# Substitutions in a nanobody against a DUF2493 protein

The target is a DUF2493 domain-containing protein from a marine sediment metagenome.

Target sequence: MKVIVCGDRHWIGWAAIKRELERLPSDTVIIHGAAKGADTIAGVLGVRMGLEVRVYPAEWEQFGRAAGAIRNKWMLDARPNLVLAFHNDIRRSRGTANMIGIARKKGVEVKLFED

Starting nanobody, numbered sequentially along the chain: QVQLQESGGGLVQAGGSLRLSCKASGILVSEYVMTWYRQAPGKERELVALILSKGIIKTVDSVKGRFTISRDNVQNTVYLEMNNLKPEDTAVYYCNAWNIESEDDYWGQGTQVTVSS

Backbone model:
């Protein structure tokens, strides 16, 4: 099972992310975009839980403002089964809103979590 | 009706060359992020090269110096020139057209490249 984790760059709610990751199958692959906050927390927790973690950093120097959207498209092209998004107001985050939007267009299940 | 048609695949000996084509209809390749992906049997689909609408190019390190992406806006076609081919380049190669703003996402059906040792 391949799971994208995205969300608020300022997310500090480790317990919320841990709770959701613990509900996943033991062979789950965690995918994240190397952002601060939710992405980084999911990566650390995934490693601690013995899960494979795949990281897709945005290439800001090469792609400028488009780097985040391009990176999100690359994560989606890995054919994830689920997106977990941790954010209180996705309208204030283009990256999280974009990830949710393109995942939903492809019929990928999205679960949004607020604190 | 948007269609992407890949062509130019085939069987080639190691060290050989191929040129793949992705001809588009229903869109302009100049307005899309045009990407070549590949997928070998039993492996996950991987990025090979892309060209942005503004002409910025990325090629992955494993094929850098051997593969070149280019675009012909008159023919509405994107190419992948593949030189010094290796058996590990064996895969189905897919063309993708993606618009960042509209989020339109189109895929071709793929063309097989087989590199014998």
């Amino acid at each position: 099972m391949k799971v994208i984790v995205c969300g608020d760059r300022h997310w500090i709610g480790w317990a919320a992310i841990k709770r959701e990751l613990e509900r996943l199958p033991s062979d789950t692959v965690i995918i994240h975009g190397a952002a601060k906050g939710a992405d980084t927390i999911a990566g650390v927790l995934g490693v601690r839980m013995g899960l494979e973690v795949r990281v897709y950093p945005a290439e800001w120097e090469q792609f400028g403002r488009a780097a985040g959207a391009i990176r999100n498209k690359w994560m989606l092209d890995a054919r994830p089964n689920l997106v977990l998004a941790f954010h209180n107001d996705i309208r204030r985050s283009r990256g999280t809103a974009n990830m949710i939007g393109i995942a939903r267009k492809k019929g990928v299940e999205v679960k949004l979590f607020e604190d | 009706q948007v269609q992407l048609q890949e062509s130019g695949g085939g069987l080639v000996q190691a060290g050989g060359s191929l040129r793949l084509s992705c001809k588009a209809s229903g869109i302009l390749v100049s307005e899309y992020v045009m990407t070549w992906y590949r997928q070998a049997p039993g492996k996950e689909r991987e990025l090979v090269a892309l060209i942005l609408s503004k002409g910025i190019i990325k090629t992955v390190d494993s094929v850098k110096g051997r593969f070149t992406i280019s675009r012909d806006n008159v023919q509405n076609t994107v190419y992948l020139e593949m030189n010094n081919l290796k058996p590990e380049d064996t895969a189905v190669y897919y063309c993708n057209a993606w618009n960042i703003e509209s989020e339109d996402d189109y895929w071709g059906q793929g063309t097989q490249v087989t590199v014998s040792s």

All structures here are computed, and every effect on binding is a prediction drawn from them, not a measurement.

## Step 1: L50Y+I57Q

In the binder's CDR2, Leu50 rests against target Phe63, and the Ile57 backbone forms a hydrogen bond with target Gln62. Introduce L50Y+I57Q, and predicted binding declines relative to the starting design, which remains the template, the best design so far.

Tyr50 reaches target Phe63 and Trp74, but Gln57 only grazes Gln62. Binder Lys58 loses contact with both aromatic rings, and binder Ser102 loses its backbone hydrogen bond to target Lys105. The tyrosine may crowd Lys58, although this step cannot separate the two substitutions.

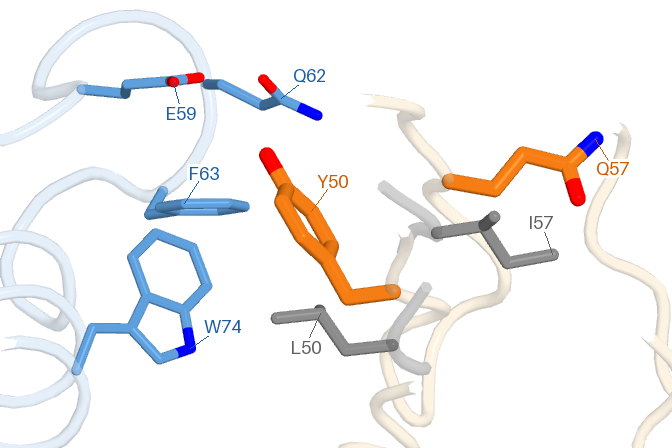
L50Y+I57Q beside target Glu59, Gln62, Phe63 and Trp74, with old side chains gray, new ones orange and target residues blue. Throughout, dashed lines are the polar contacts of just the one model drawn; the description keeps to bonds found in a majority of the models.

## Step 2: E31S

Consider E31S, which replaces a CDR1 glutamate that has no lasting contact with the target. Relative to the template, computed affinity is neither appreciably raised nor lowered.

Ser31 finds no steady partner either, which probably explains why removing the charge matters so little. The template is unchanged.

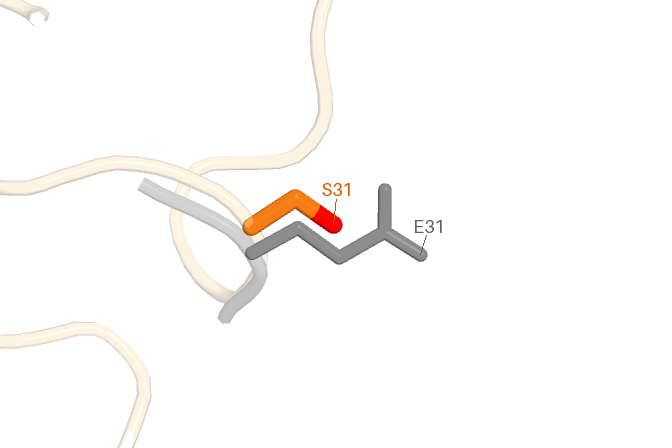
E31S, with no target residue near enough to be drawn.

## Step 3: L50Y+I100L

Binder Leu50 lies against target Phe63, while Ile100 in CDR3 just brushes the target's helical residues Ala66, Ala69 and Ile70. In the prediction, the L50Y+I100L variant seems to bind far less strongly than the template.

No reliable bound arrangement emerges, so contacts cannot explain the loss or assign it to either substitution. Both are dropped.

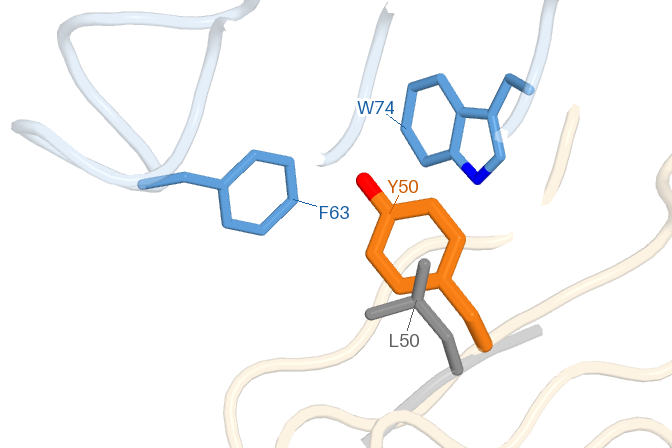
L50Y with target Phe63 and Trp74.

## Step 4: I56V

I56V trims a methyl group from a CDR2 residue that leans on target Phe63. As modelled, it renders the binder about as sticky toward the target as before.

Val56 still meets Phe63 and also touches target Gln62, so the smaller branched side chain apparently does the same job. The template keeps Ile56.

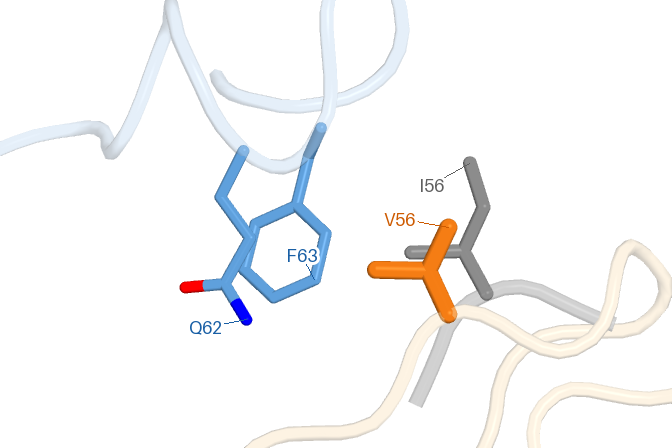
I56V with target Gln62 and Phe63.

## Step 5: D105P

Asp105 in CDR3 lies against two helical target lysines, Lys73 and Lys106, and forms salt bridges with both, despite the nearby negative charge of target Asp77. When D105P is introduced, the predicted complex is far weaker.

The variant cannot be placed on the target with confidence. Proline removes the charge that pairs with the lysines and also constrains the backbone, and either effect could be responsible. Asp105 stays.

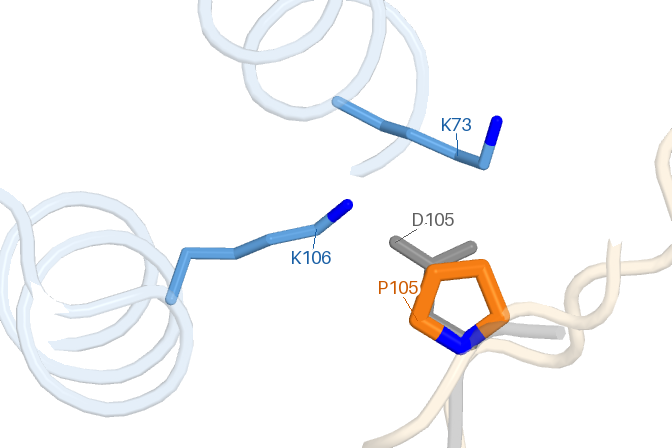
D105P with target Lys73 and Lys106.

## Step 6: L52V

Leu52 in CDR2 touches two hydrophobic residues on the target's helical surface, Phe63 and Ile70. The computed verdict on L52V is that it seems not to matter for binding.

Val52 keeps Phe63 but no longer reaches Ile70, which suggests that the latter contact is dispensable at this position. The substitution is not adopted.

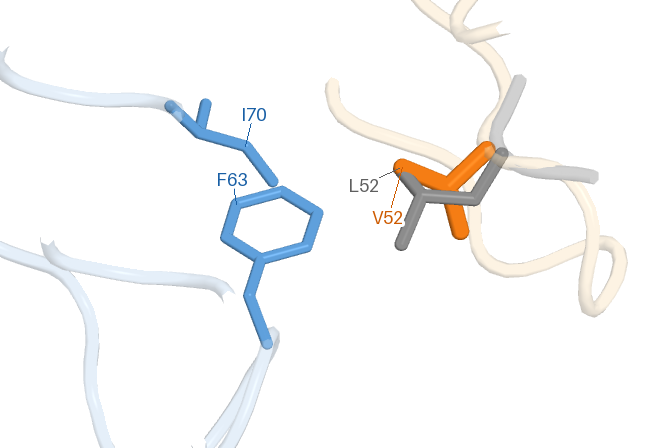
L52V with target Phe63 and Ile70.

## Step 7: L52S

The same binder leucine, in contact with target Phe63 and Ile70, now gives way to a small polar residue. Introduce L52S, and the result is an improvement in predicted binding. This variant becomes the template.

Ser52 only skims Phe63, but contacts shift elsewhere. Binder Ile56 gains target Gln62, binder Ile100 settles against Ile70, and binder Glu103 makes a backbone hydrogen bond with target Lys105, while framework Leu47 leaves target Trp74. Since valine brings no gain, shortening alone seems insufficient. A still smaller, unbranched and polar side chain may let the neighbouring loops seat better.

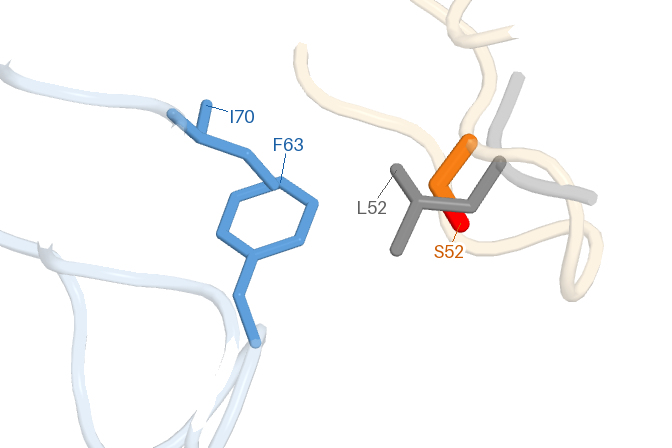
L52S with target Phe63 and Ile70.

## Step 8: K58L+E103R

Consider K58L+E103R. Lys58 in CDR2 lies along target Glu59, Phe63 and Trp74 and forms a salt bridge with the glutamate. Glu103 in CDR3 contacts target Ile102 and Lys105. Relative to the template, predicted affinity is greatly lowered, and the pair is discarded.

Leu58 touches the same residues as lysine but cannot form the salt bridge. Arg103 keeps its predecessor's contacts, including the backbone hydrogen bond, and adds target Gly101, while binder Leu47 regains Trp74. With packing preserved, charge is the likely cause: an ion pair disappears, and a positive side chain arrives beside target Lys105. The share of each is unknown.

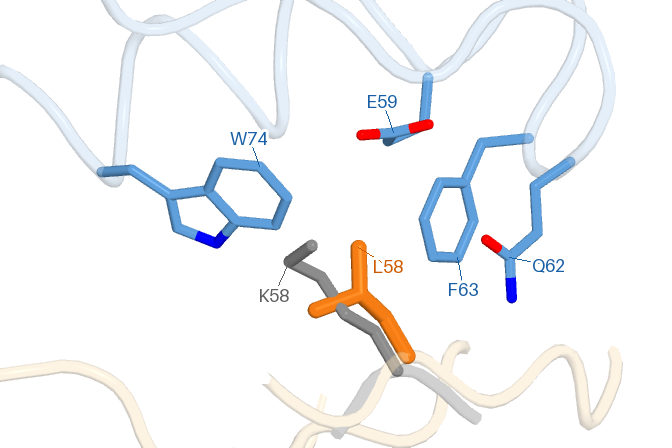
K58L with target Glu59, Gln62, Phe63 and Trp74.

## Step 9: N96T

Asn96 in CDR3 forms a hydrogen bond with target Lys73. It appears from the model that the N96T variant binds less strongly than the template.

Thr96 has no persistent target contact. Threonine can also accept a hydrogen bond, but its oxygen sits closer to the backbone and probably falls short of the lysine. Asn96 is retained.

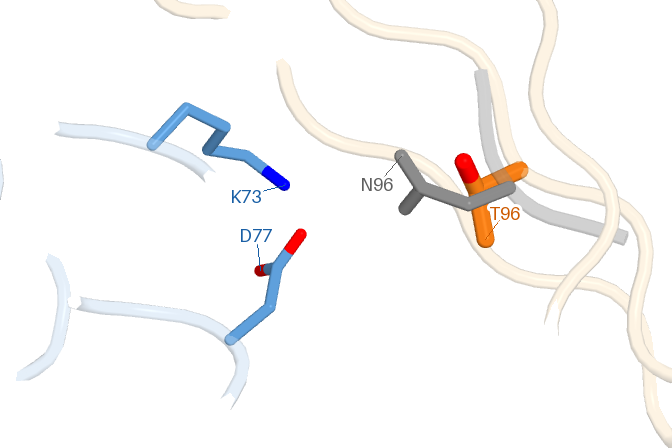
N96T with target Lys73 and Asp77.

## Step 10: K58F+D105Y

K58F+D105Y puts aromatic rings in place of two charged binder residues. Lys58 pairs with target Glu59 and lies on Phe63 and Trp74, while Asp105 pairs with target Lys73 and Lys106. The double substitution is predicted to leave the binder far less sticky toward the target.

There is no dependable model of this complex. Neither ring can form a salt bridge, a plausible reason for the loss, though their effects are not separated. The template stands.

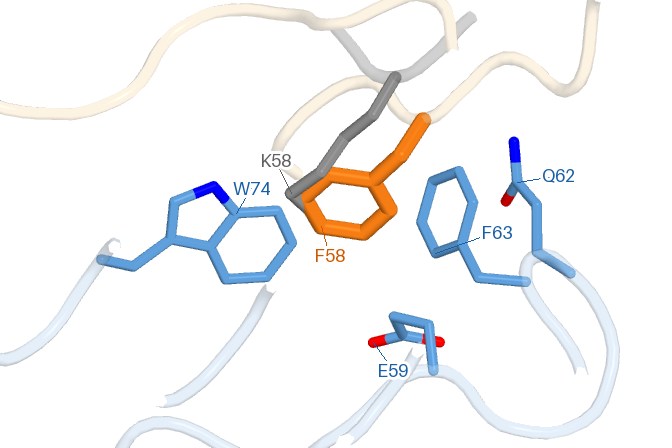
K58F with target Glu59, Gln62, Phe63 and Trp74.

## Step 11: I56V

In the Ser52 template, binder Ile56 touches both Gln62 and Phe63 of the target. When I56V is introduced here, the computed strength of the complex is essentially no different.

Val56 preserves both contacts, again suggesting that the extra methyl group contributes little. Ile56 remains.

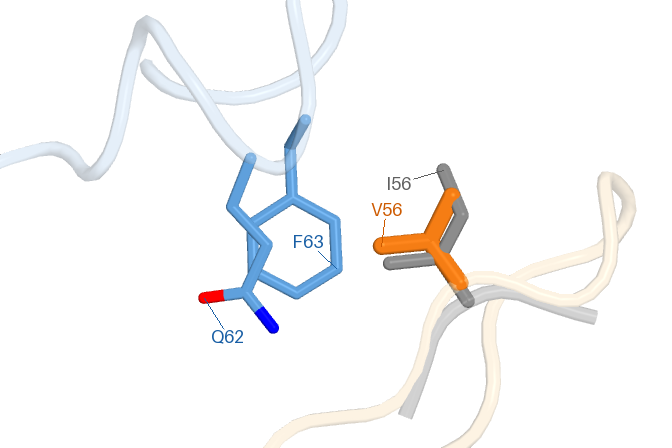
I56V with target Gln62 and Phe63.

## Step 12: E31S+W98F

Binder Glu31 has no steady target partner, whereas Trp98 in CDR3 spreads across target Ala69, Ile70 and Lys73. The prediction for E31S+W98F is that it seems to help binding, and both substitutions enter the template.

Ser31 remains without a partner, and Phe98 keeps only Lys73. Because E31S alone is neutral on the starting design, W98F is the likelier contributor, although it is not tested alone. The reduced contact does not explain the gain; perhaps a single ring fits this helical surface more easily than the bulky indole.

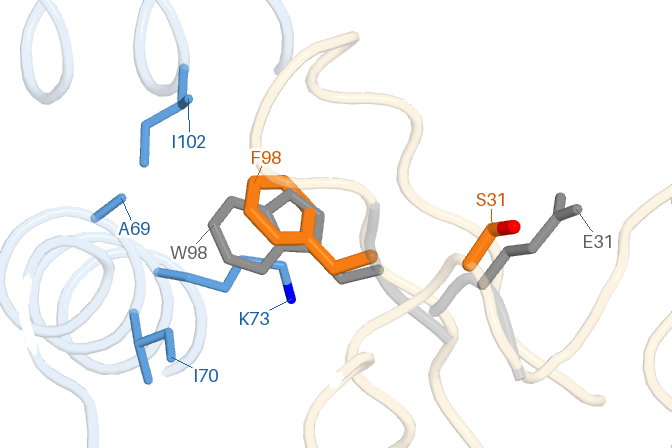
E31S+W98F with target Ala69, Ile70, Lys73 and Ile102.

## Step 13: S52G

In the current template, binder Ser52 sits against target Phe63. Introduce S52G, and what follows is a steep decline in predicted binding.

Gly52 makes no stable target contact, although binder Leu47 returns to target Trp74. The series of leucine, valine, serine and glycine suggests an optimum in size. Serine may avoid crowding while still touching Phe63, whereas glycine gives up that contact and may loosen CDR2. Ser52 is kept.

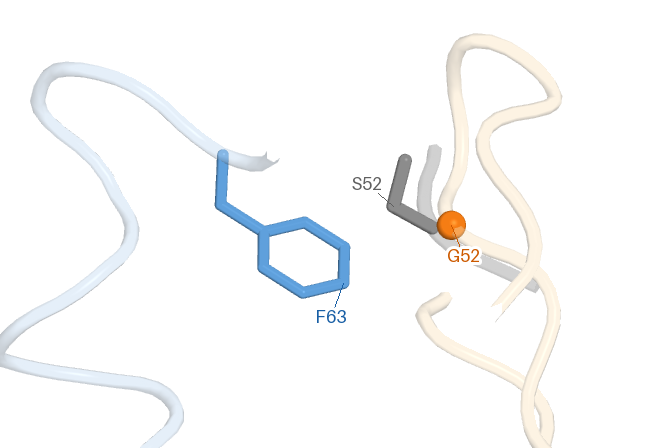
S52G with target Phe63.

## Step 14: L50Y

Consider L50Y alone, in a template where binder Leu50 contacts target Phe63 and Trp74. Computed affinity is sharply lowered.

Tyr50 keeps both contacts and adds hydrogen bonds to target Glu59 and Gln62. Binder Glu44, Leu47 and Phe98 also gain packing against target Lys2, Trp74 and Ile70, respectively. Within CDR2, however, Ile56 leaves target Phe63, Ile57 loses its backbone hydrogen bond to target Gln62, and Lys58 leaves target Trp74. The larger ring probably displaces its neighbours at a cost that the new bonds do not repay, consistent with the losses in steps 1 and 3. Leu50 stays.

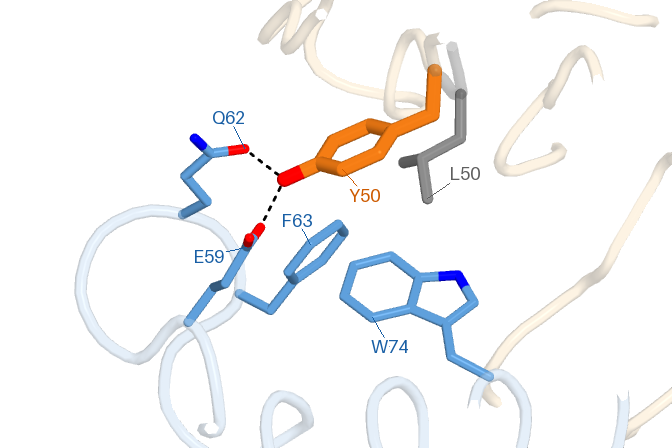
L50Y with target Glu59, Gln62, Phe63 and Trp74.

## Step 15: F98Y

Binder Phe98 rests on target Lys73, and F98Y adds a hydroxyl to its ring. The modelled variant seems to bind more strongly than the template, and takes its place.

Tyr98 still lies against Lys73, and binder Leu47 recovers its contact with target Trp74. No hydrogen bond from the hydroxyl to the target appears, so the local contacts do not account for the gain. A single ring with a polar tip may suit the lysine's surroundings better than either phenylalanine or tryptophan.

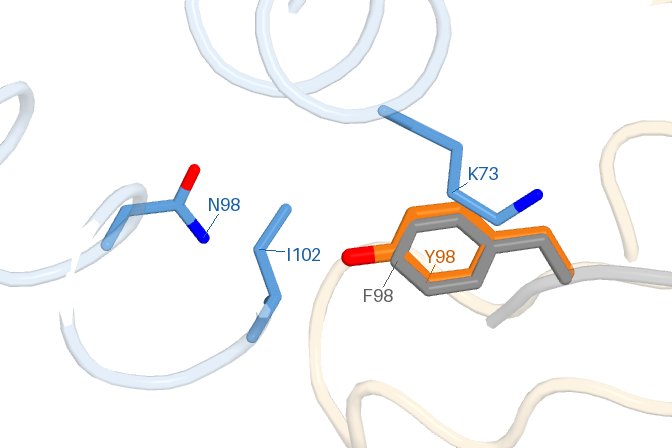
F98Y with target Lys73, Asn98 and Ile102.

## Step 16: I57D+K58Y

The backbone of binder Ile57 bonds to target Gln62, and binder Lys58 pairs with target Glu59 while touching Trp74. In the calculation, I57D+K58Y renders the binder much less sticky toward the target, and neither substitution is kept.

Tyr58 covers target Glu59, Phe63 and Trp74 without a salt bridge, and Asp57 scarcely reaches Gln62. In the binder framework, Gln39 loses its hydrogen bond to target Arg79, and Arg45 no longer lies against that residue. Making this segment more negative near target Glu59 may unsettle the wider interface, but neither substitution can be singled out.

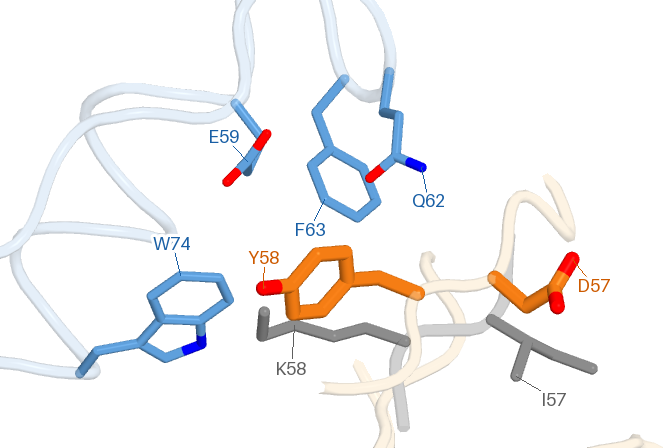
I57D+K58Y with target Glu59, Gln62, Phe63 and Trp74.

## The resulting design

The best design overall is the template from step 15, which carries E31S+L52S+W98Y relative to the start. It is predicted to bind far better than the starting nanobody, and its interface is modelled with confidence.

Final sequence: QVQLQESGGGLVQAGGSLRLSCKASGILVSSYVMTWYRQAPGKERELVALISSKGIIKTVDSVKGRFTISRDNVQNTVYLEMNNLKPEDTAVYYCNAYNIESEDDYWGQGTQVTVSS

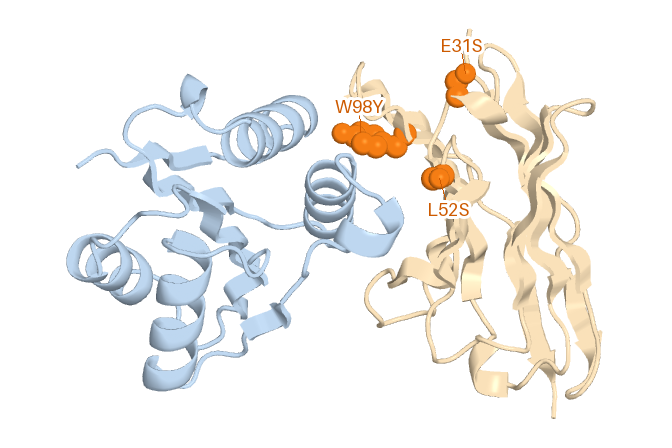
The whole final complex, with the target pale blue, the binder pale orange and the side chains that differ from the start as orange spheres.

## What this target wants from a binder

The predictions favor complementary charges around a closely fitted aromatic patch. In CDR3, they favor Asp105 between target Lys73 and Lys106, and Asn96 as a hydrogen-bond acceptor long enough to reach Lys73. In CDR2, they favor Lys58, which offers a charge to target Glu59 and an aliphatic stem to Trp74. Every variant lacking this lysine fares far worse, though each carries a second substitution.

Against target Phe63 and Trp74, modest size is preferred: leucine at binder position 50, serine at 52, and isoleucine or valine at 56, with the Ile57 backbone bonded to target Gln62. Binder position 98 does best with a single aromatic ring, especially tyrosine, while position 31 appears to matter little.

Other contacts complete the modelled interface without being tested individually. Binder Ile100 meets target Ile70, and binder Ser102 and Glu103 meet target Lys105. From the framework, Tyr37, Arg45 and Trp107 engage target Asp77, Gln39 bonds to target Arg79, Glu44 pairs with target Lys2 and Arg54, and Leu47 rests on target Trp74.

The predictions argue against tyrosine at binder position 50, glycine at 52, threonine at 96 and proline at 105, and against trading salt bridges for hydrophobic bulk. They favor side chains that fit alongside their neighbours over those that simply touch more of the target.